# Nanobody mutations against an Actinocorallia RNA 2',3'-cyclic phosphodiesterase

The target is RNA 2',3'-cyclic phosphodiesterase from Actinocorallia, possibly a single domain of it.

Target sequence: MRLFAALIPPEEALDELAEALAPVRASWPGLRWLSRGLWHVTLAFYGELDEEALQRLLPGLEQAARGHALDLSLAGAGAFPRGSARSRVVWAGVEGELRALAELAEAAVAAGEAAGARQDPHRDYHAHLTVARSRVPRDLSRLTGHLSGFAGAPWTAGELHLVRSHHGTPRYESLERLPLGRPKAPRSEGPARTNAPRSE

Starting nanobody (both chains numbered sequentially): QVQLQESGGGLVQSGGSLRLSCAASRNSPILRYMGWYRQAPGNQRELVASIFLNGVIIYVDSVKGRFTISRDIAENTVYLQMNSLNPEDTAVYYCKGGAFVDDIRVSYWGKGTQVTVSS

Computed backbone of the complex, before any changes:
């Protein structure tokens, strides 16, 4: 089974992203735009695991999920490789509790390693939601520039998904939905934090 | 530049104990997670244990109940208490630490320390 761990944004956040992408999609029809059903924020990729490895993975993922739920938003865009005129992947950005998100991703990776999943030597984690791929390397900076002003509303990631990837039209099946702890305690005394990271 | 330094490896009899330590270099940021990996000859490097600032601890099944990971956050140091050692625990043990720079995970590795368990 080909498996990965992910967060799936709520429908309202995906609606905002779809709306922001519509004019850009129309201007770049030659890219392979991912269908909305494939949109996710990857925490860890496990590759091909058998049933025994899956049974070893689940307890580790349950441990990883004991953290708090995460307050996130979709915002901005970029391409992979970063800073390259020869990129293949277009993604929507993620903002909010990014340090906690990256720690959850590392715990999800460690759960896979404890289960015997083969992992690449630890690459830097950059939270993102892939929206398109190019069959050939190309300069995607004009495309991502059109999305630089995108800023979605905040949402709470309350579940970690263990997802199976199938052949054919890319299809994802959520095998497990693991609750992330409980939401953070409300910040009753917090100053009005601007959630507009424009010039930082 | 974060550098990780392991210590505490060596030769020990089966059934014995060792305590590994790994400290991050001076001026390192507080690492968000630290852990131990091991590599026996002819094998791939495998996770032994990881410890995270939020209290998450992950062990590989083969060491549960025998090994205990802990850390001193202020000293940016991780420990591995290894009890009831057996010859299958013989490996080079590597320290790993990670930070998040602009929410990008960056990992650091030590040079490793040899643990040899004689029968």
């Amino acid at each position: 089974m080909r498996l990965f761990a992910a967060l799936i944004p709520p429908e309202e956040a995906l609606d905002e992203l779809a709306e922001a992408l519509a004019p850009v999609r129309a201007s770049w029809p030659g890219l392979r735009w991912l269908s909305r059903g494939l949109w996710h924020v990857t925490l860890a990729f496990y590759g091909e695991l058998d049933e025994e490895a899956l049974q070893r993975l689940l307890p580790g993922l349950e441990q990883a999920a004991r953290g708090h739920a995460l307050d996130l938003s979709l915002a901005g865009a970029g391409a992979f490789p970063r800073g390259s005129a020869r990129s293949r992947v277009v993604w929507a950005g993620v903002e909010g509790e990014l340090r906690a998100l990256a720690e959850l991703a590392e715990a999800a990776v460690a759960a896979g390693e404890a289960a015997g999943a083969r992992q690449d030597p630890h690459r830097d984690y950059h939270a993102h939601l892939t929206v398109a791929r190019s069959r050939v390397p190309r300069d995607l900076s004009r495309l991502t520039g059109h999305l630089s002003g995108f800023a979605g509303a905040p949402w709470t990631a309350g579940e970690l998904h263990l997802v199976r990837s199938h052949h054919g039209t890319p299809r994802y099946e959520s095998l497990e939905r693991l609750p992330l702890g409980r939401p953070k305690a409300p910040r009753s005394e917090g100053p009005a934090r601007t959630n507009a990271p424009r010039s930082e | 530049q974060v550098q990780l330094q392991e210590s505490g490896g060596g030769l020990v009899q089966s059934g014995g104990s060792l305590r590994l330590s790994c400290a991050a270099s001076r001026n390192s940021p507080i690492l968000r997670y630290m852990g131990w990996y091991r590599q026996a000859p002819g094998n791939q490097r495998e996770l032994v244990a990881s410890i995270f600032l939020n209290g998450v601890i992950i062990y590989v099944d083969s060491v549960k109940g025998r090994f205990t990971i802990s850390r001193d956050i202020a000293e940016n140091t991780v420990y591995l208490q290894m009890n009831s050692l057996n010859p299958e625990d013989t490996a080079v043990y590597y320290c790993k630490g990670g930070a998040f720079v602009d929410d990008i995970r960056v990992s650091y590795w030590g040079k490793g320390t040899q643990v040899t368990v004689s029968s």

All structures and binding effects here are computational predictions rather than measurements.

## Ile57Pro + Arg105Val

Judged against the starting design, our first reference, Ile57Pro + Arg105Val confers greatly diminished predicted binding. In the reference, CDR2's Ile57 only grazes target Gln63, while CDR3's Arg105 forms a salt bridge with target Glu106 and a hydrogen bond to the Arg123 backbone. The variant cannot be placed reliably. Proline may distort CDR2, and valine cannot make those polar bonds, but the two effects are inseparable here.

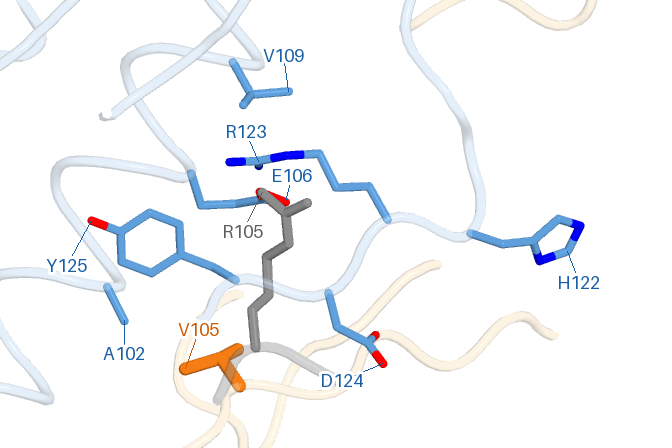
Arg105Val near target Glu106, Arg123 and Tyr125, with the old side chain gray, the new one orange and target residues blue. Each close-up shows one of several predicted models, with close polar atoms joined by dashes; some don't hold up in repeat predictions, and the text doesn't count them.

## Phe52Tyr + Tyr59His

Once Phe52Tyr + Tyr59His is introduced, the nanobody becomes a much weaker binder in the prediction. Both sit in CDR2, where Phe52 lies against Glu103, Glu106 and Ala107 of a target helix and Tyr59 brushes Ala114. No dependable complex emerges. An added hydroxyl could be hard to accommodate against the helix, though His59 may also contribute.

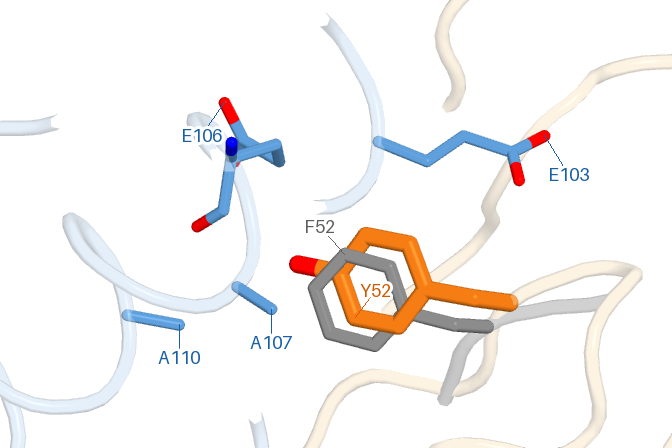
Phe52Tyr beside target Glu103, Glu106, Ala107 and Ala110.

## Phe52Asn

The Phe52Asn variant is likely to bind far less avidly than the reference. This mutation alone leaves the binding mode uncertain. Small, polar asparagine presumably cannot replace the ring's broad nonpolar contact with target Ala107 and the neighboring glutamate stems.

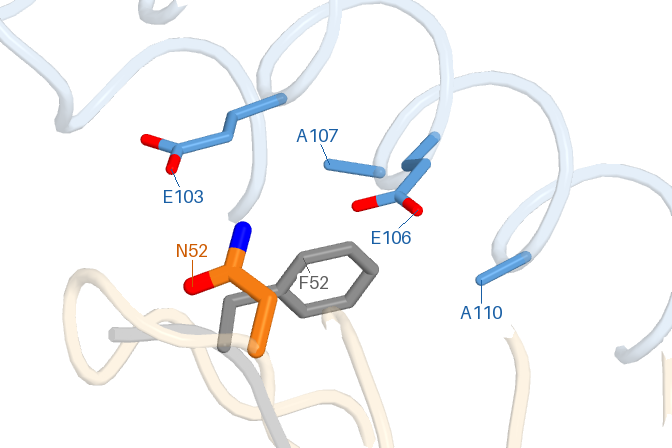
Phe52Asn facing target Glu103, Glu106, Ala107 and Ala110.

## Asn54Arg

Were the binder to take on Asn54Arg, the expected result would be a large loss of binding. Asn54, in CDR2, sits just within reach of target Gly67 and Glu103. Arginine looks like a natural partner for glutamate, yet the variant finds no convincing placement. Its bulk may be the problem, but such light contacts don't settle it.

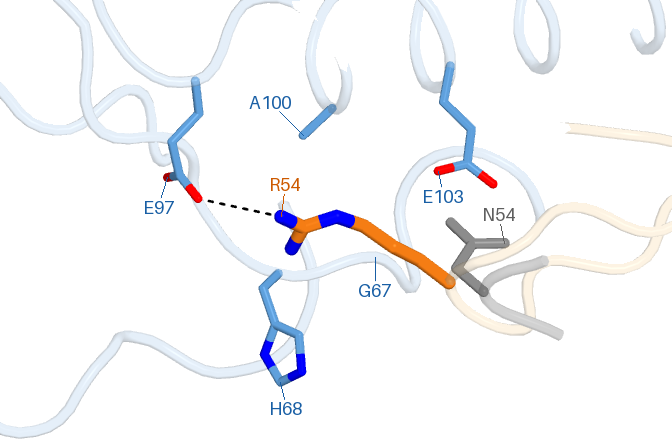
Asn54Arg near target Gly67, His68 and Glu103.

## Arg32Ile + Leu53Ile

The Arg32Ile + Leu53Ile variant is a keeper, predicted to bind far better, and becomes the reference. In CDR1, Arg32's salt bridge with target Glu103 gives way to Ile32 nestling against Arg99, Ala102 and Glu103. In CDR2, Ile53 keeps Leu53's backbone hydrogen bond to Glu103. Binder Phe52 also gains target Ala110, and binder Phe100 gains Leu98.

Charged residues have greasy stems, and covering them may be worth more than an exposed salt bridge. Still, neither mutation is tested alone.

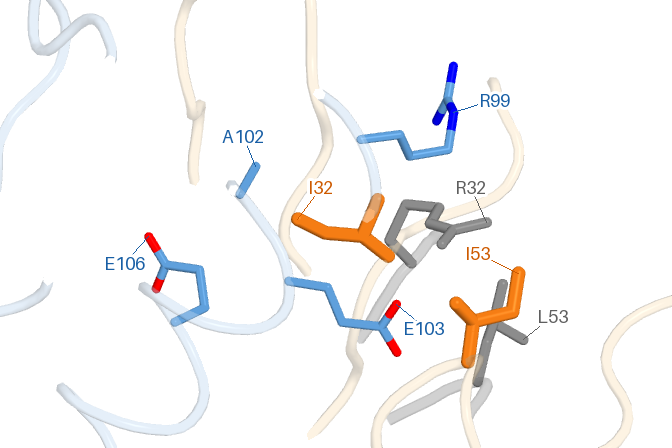
Arg32Ile + Leu53Ile against target Arg99, Ala102, Glu103 and Glu106.

## Ser50Tyr

Judged against the reference, Ser50Tyr sharply diminishes predicted binding. Ser50, in CDR2, makes only glancing contact with target Ala110, and with tyrosine there is no credible docking arrangement. A light contact need not mean spare room: the ring probably crowds the helix.

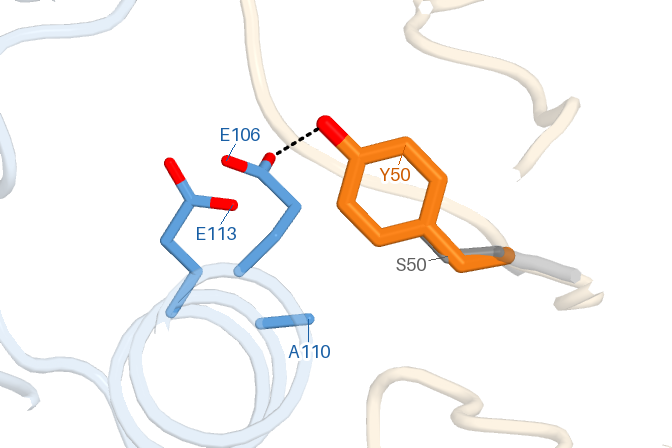
Ser50Tyr near target Glu106, Ala110 and Glu113.

## Val106Thr

Once Val106Thr is introduced, the nanobody becomes a tighter predicted binder, and this design is the new reference. CDR3's Val106 has no consistent partner, whereas Thr106 hydrogen-bonds to Asp124 in a target loop. Threonine keeps valine's branched shape and adds a hydroxyl, which plausibly explains the gain, even as binder Phe52 loses target Ala110.

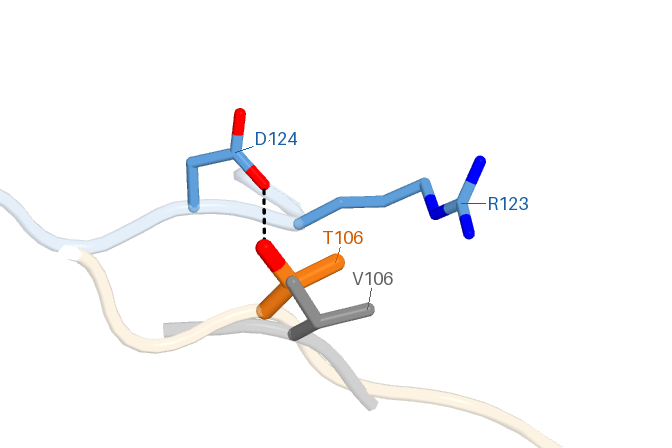
Val106Thr beside target Arg123 and Asp124.

## Ile58Tyr + Tyr59His

The Ile58Tyr + Tyr59His variant is likely to bind much less avidly than the reference. CDR2's Ile58 covers target Ala107, Ala110 and Ala111. Tyr58 retains these, reaches Gly60 and Gln63 on another helix, and hydrogen-bonds to the Gly60 and Ala64 backbones. His59, like Tyr59, just skims target Ala114.

Other contacts appear too, but binder Ile32 loses target Arg99, Leu47 loses Ala110, and Ile53 loses its hydrogen bond to Glu103. The larger ring may shift the whole binder, although His59 cannot be ruled out.

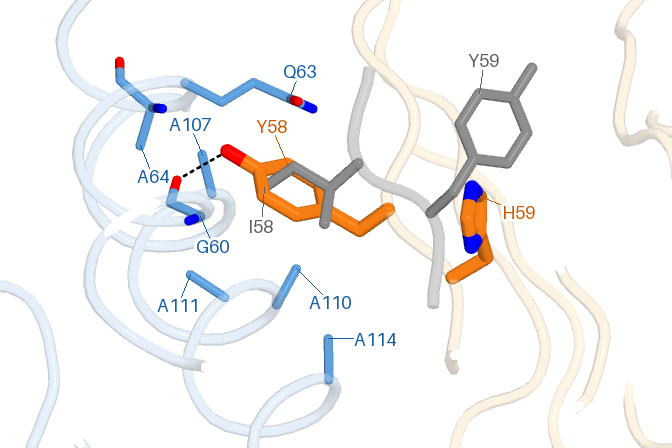
Ile58Tyr + Tyr59His among target Gly60, Gln63, Ala64, Ala107, Ala110, Ala111 and Ala114.

## Tyr59Leu + Thr106Val

Were the binder to take on Tyr59Leu + Thr106Val, predicted binding would be essentially unchanged, so Tyr59 and Thr106 stay. Leu59 remains marginal to target Ala114, and Val106 gives up the hydrogen bond to Asp124. Binder Ile58 trades target Ala107 and Ala111 for Gly60, while Phe52 regains Ala110. Either Leu59 and these shifts compensate, or the hydrogen bond matters less than it first seemed.

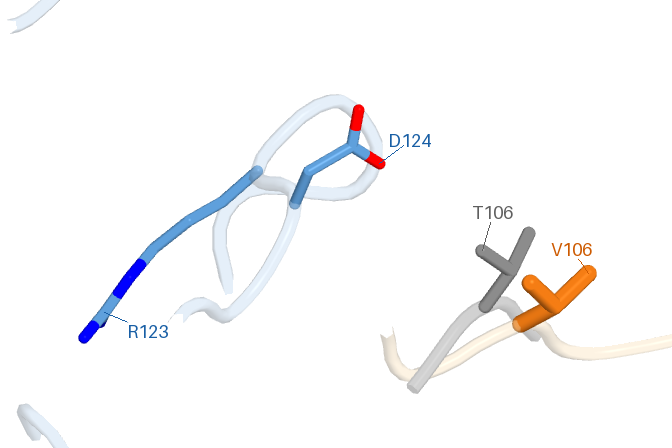
Thr106Val next to target Arg123 and Asp124.

## Arg105Tyr + Thr106Lys

The Arg105Tyr + Thr106Lys variant is one to drop, with far worse computed binding. Tyr105 keeps contact with target Ala102 and Tyr125, including a backbone-to-backbone hydrogen bond with Tyr125, but forfeits arginine's bonds to Glu106 and Arg123. Lys106 hardly reaches target Asp124 despite its opposite charge.

Binder Trp109 picks up target Pro121, while Ile32 slips off Arg99 and Ala102. The new CDR3 side chains may together unseat the binder from the helix.

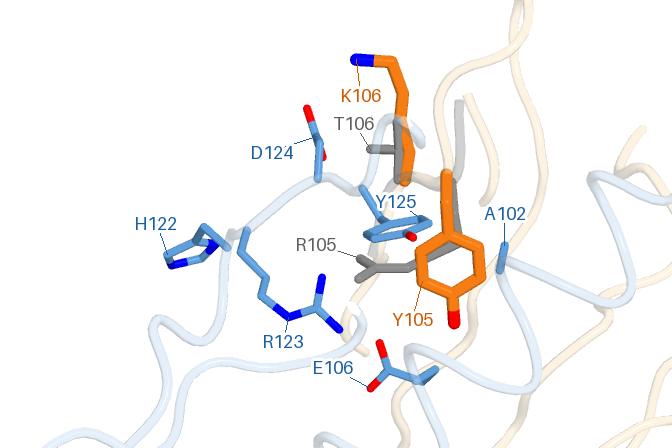
Arg105Tyr + Thr106Lys near target Ala102, Glu106, Arg123, Asp124 and Tyr125.

## Asp103Tyr + Arg105Thr

Judged against the reference, Asp103Tyr + Arg105Thr confers improved predicted binding, and both CDR3 mutations carry forward. Binder Asp103 touches target Leu98. Tyr103 does too, and also lies against and hydrogen-bonds to Glu95 on a target strand. Swapping a negative charge for a ring with a hydroxyl plausibly suits this mixed acidic and greasy patch.

Thr105 still touches target Glu106 and keeps the backbone bond with Tyr125. Binder Arg105 and Lys96 no longer supply salt bridges to Glu106, and Ile53 loses its hold on target Glu103, so those interactions appear dispensable here. The gain belongs to the pair.

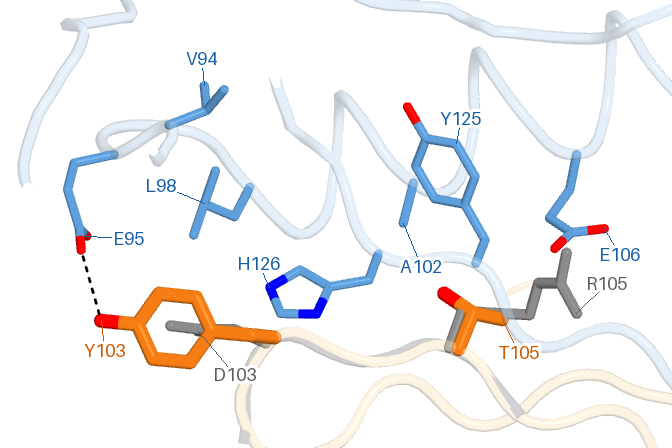
Asp103Tyr + Arg105Thr with target Glu95, Leu98, Glu106 and Tyr125.

## Ile53Leu + Thr105Gln

Once Ile53Leu + Thr105Gln is introduced, the modelled binder is neither tighter nor weaker, and the reference stands. Leu53 restores a backbone hydrogen bond to target Glu103, but binder Asn54 loses a bond to the same residue. Gln105 adds target Ala102 while preserving contact with Glu106 and the Tyr125 backbone. It looks like an even trade.

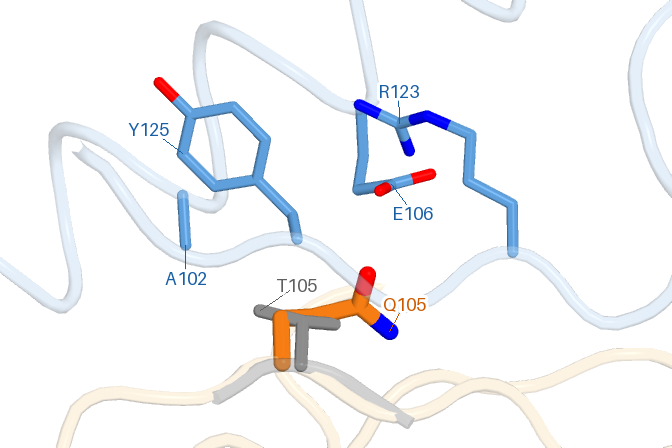
Thr105Gln near target Ala102, Glu106 and Tyr125.

## Ile32Val

The Ile32Val variant is likely to bind about as well as the reference, which keeps Ile32. Valine, one carbon shorter, loses target Ala102 and only brushes Arg99 and Glu103. Being compact and uncharged may therefore matter more here than a snug fit.

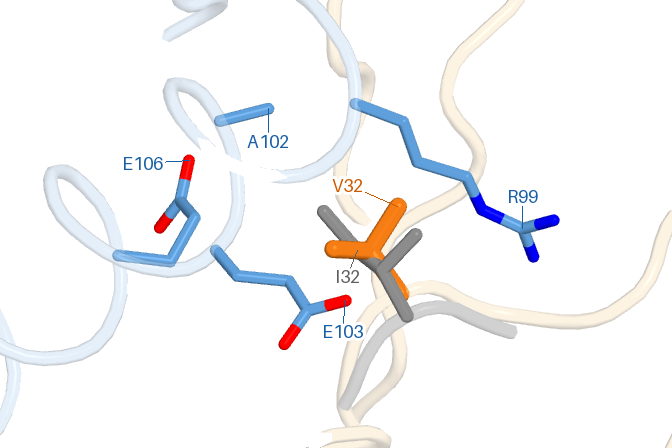
Ile32Val opposite target Arg99, Ala102 and Glu103.

## Ile104Val

Were the binder to take on Ile104Val, no real change in binding would be expected, so Ile104 stays. This CDR3 residue rests against target loop residues Arg82 and Asp124. Valine keeps Asp124 and swaps Arg82 for His126, which binder Tyr103 now also touches. Either branched side chain seems to fit.

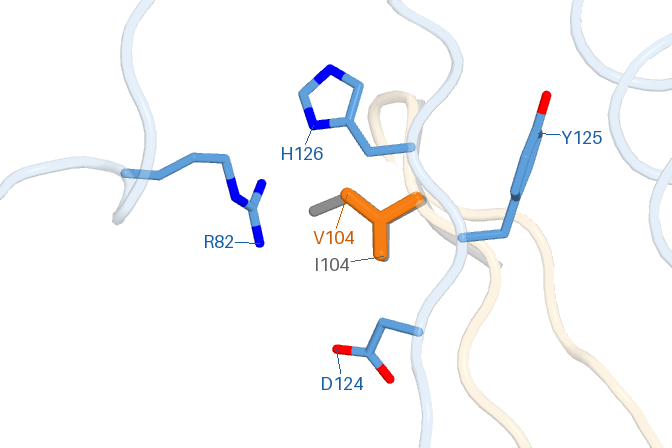
Ile104Val among target Arg82, Asp124, Tyr125 and His126.

## Tyr59Lys

The Tyr59Lys variant brings no predicted gain or loss and is not kept. Tyr59's faint contact with target Ala114 disappears, and neighboring binder Val60 meets that alanine instead. Together with the leucine result, this suggests position 59 is peripheral, though histidine is never tested alone.

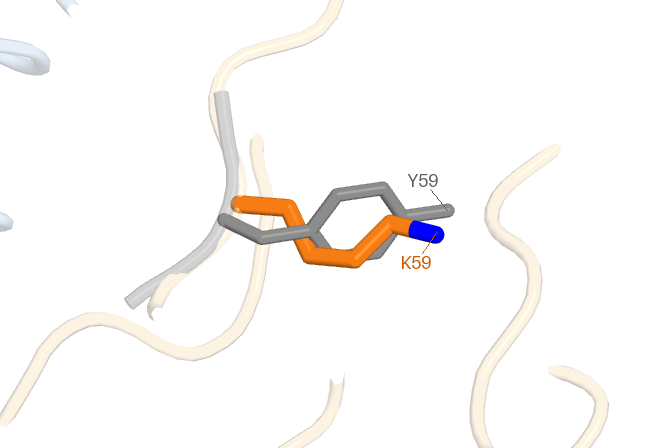
Tyr59Lys, with no target residue close enough to be drawn.

## Ile58Glu + Thr105Ser

Judged against the reference, Ile58Glu + Thr105Ser confers severely diminished predicted binding. Ile58 covers target Ala110 and Ala111, and Thr105 touches Glu106 and pairs with the Tyr125 backbone. The variant has no trustworthy bound structure. A carboxylate against alanines is the likelier problem, since serine can still make backbone bonds, but both mutations arrive together.

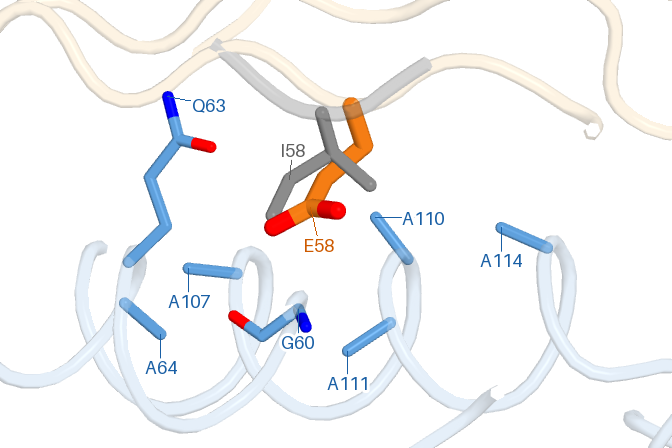
Ile58Glu near target Gln63, Ala107, Ala110 and Ala111.

## Ile104Arg + Thr105Pro

Once Ile104Arg + Thr105Pro is introduced, the nanobody is predicted to be a far weaker binder. Its position on the target becomes uncertain. Arg104 would put a positive charge near target Arg82, where isoleucine makes nonpolar contact. Pro105 has no backbone NH and could disrupt the pairing with target Tyr125. Either might be enough.

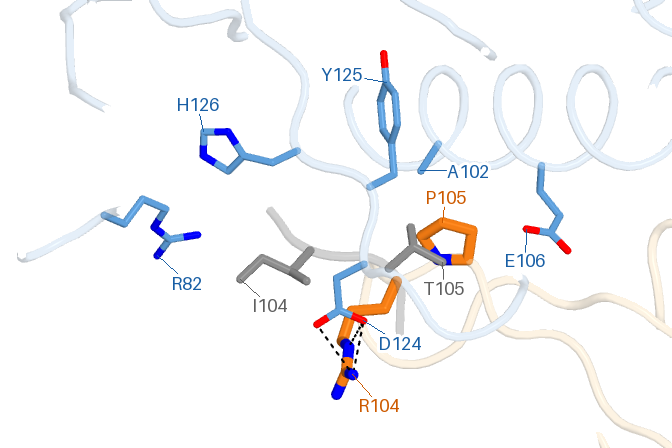
Ile104Arg + Thr105Pro beside target Arg82, Glu106, Asp124 and Tyr125.

## Ile58Lys

The Ile58Lys variant is likely to bind far less avidly than the reference. Replacing the isoleucine over target Ala110 and Ala111 is enough to leave no reliable complex. Alanines offer a charge no partner, so the glutamate, lysine and tyrosine designs together suggest that this spot prefers a medium-sized nonpolar residue.

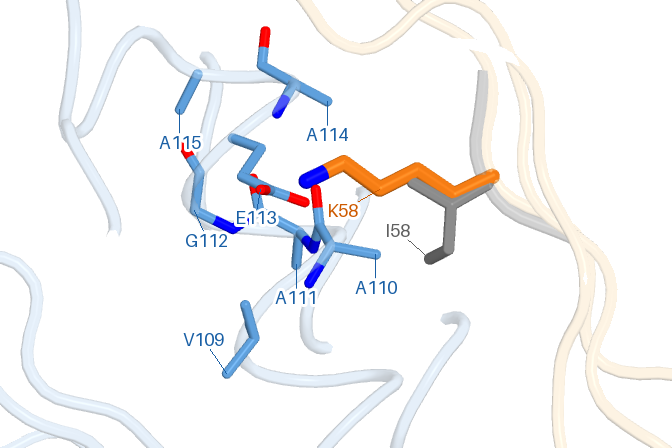
Ile58Lys laid onto the earlier design's pose, near target Ala110, Ala111 and Ala114.

## The final design

The best design carries Arg32Ile + Leu53Ile + Asp103Tyr + Arg105Thr + Val106Thr. It is predicted to bind far better than the start, with a confidently modelled interface.

Final sequence: QVQLQESGGGLVQSGGSLRLSCAASRNSPILIYMGWYRQAPGNQRELVASIFINGVIIYVDSVKGRFTISRDIAENTVYLQMNSLNPEDTAVYYCKGGAFVDYITTSYWGKGTQVTVSS

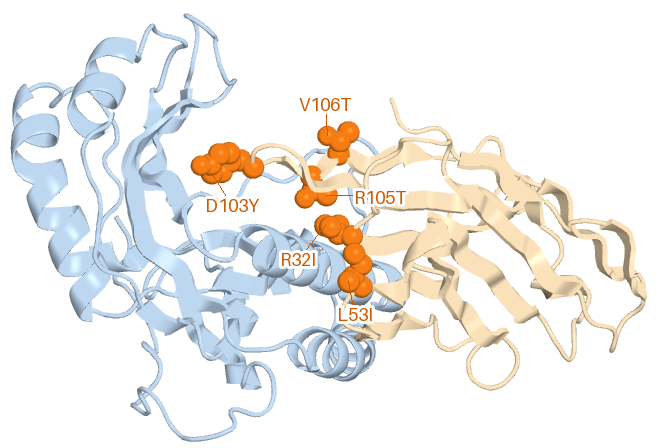
The final complex, with the target pale blue, the binder pale orange and side chains that differ from the start as orange spheres.

## What this target wants from a binder

The predictions favor largely nonpolar coverage of the target helix from Leu98 to Ala114. Binder Ile32 and Phe100 cover the end around Arg99 and Ala102, with valine also acceptable at 32. Phe52 and Ile58 cover the alanine-rich face, and both are best left alone. Binder Tyr33 meets target Glu106, Asn54 hydrogen-bonds to Glu103, and framework Tyr37 and Leu47 hold the end around Glu113.

In CDR3, the favored arrangement is tyrosine at 103 toward target Glu95 and Leu98, isoleucine or valine at 104, and threonine or glutamine at 105, with its backbone paired to target Tyr125. Threonine at 106 is a reasonable choice, although its bond to Asp124 is not among the final design's main contacts. Framework Gln44 and Trp109 add hydrogen bonds to target Arg118 and Pro121, while position 59 is comparatively forgiving.

The predictions argue against bulk at binder position 50, arginine at 54, a small polar residue at 52 and charge at 58. Tyrosine at 52 or 58, histidine at 59 and proline at 57 or 105 are also suspect, though only tested in pairs. Despite the target's many glutamates, the models favor well-fitting neutral side chains over added positive charge.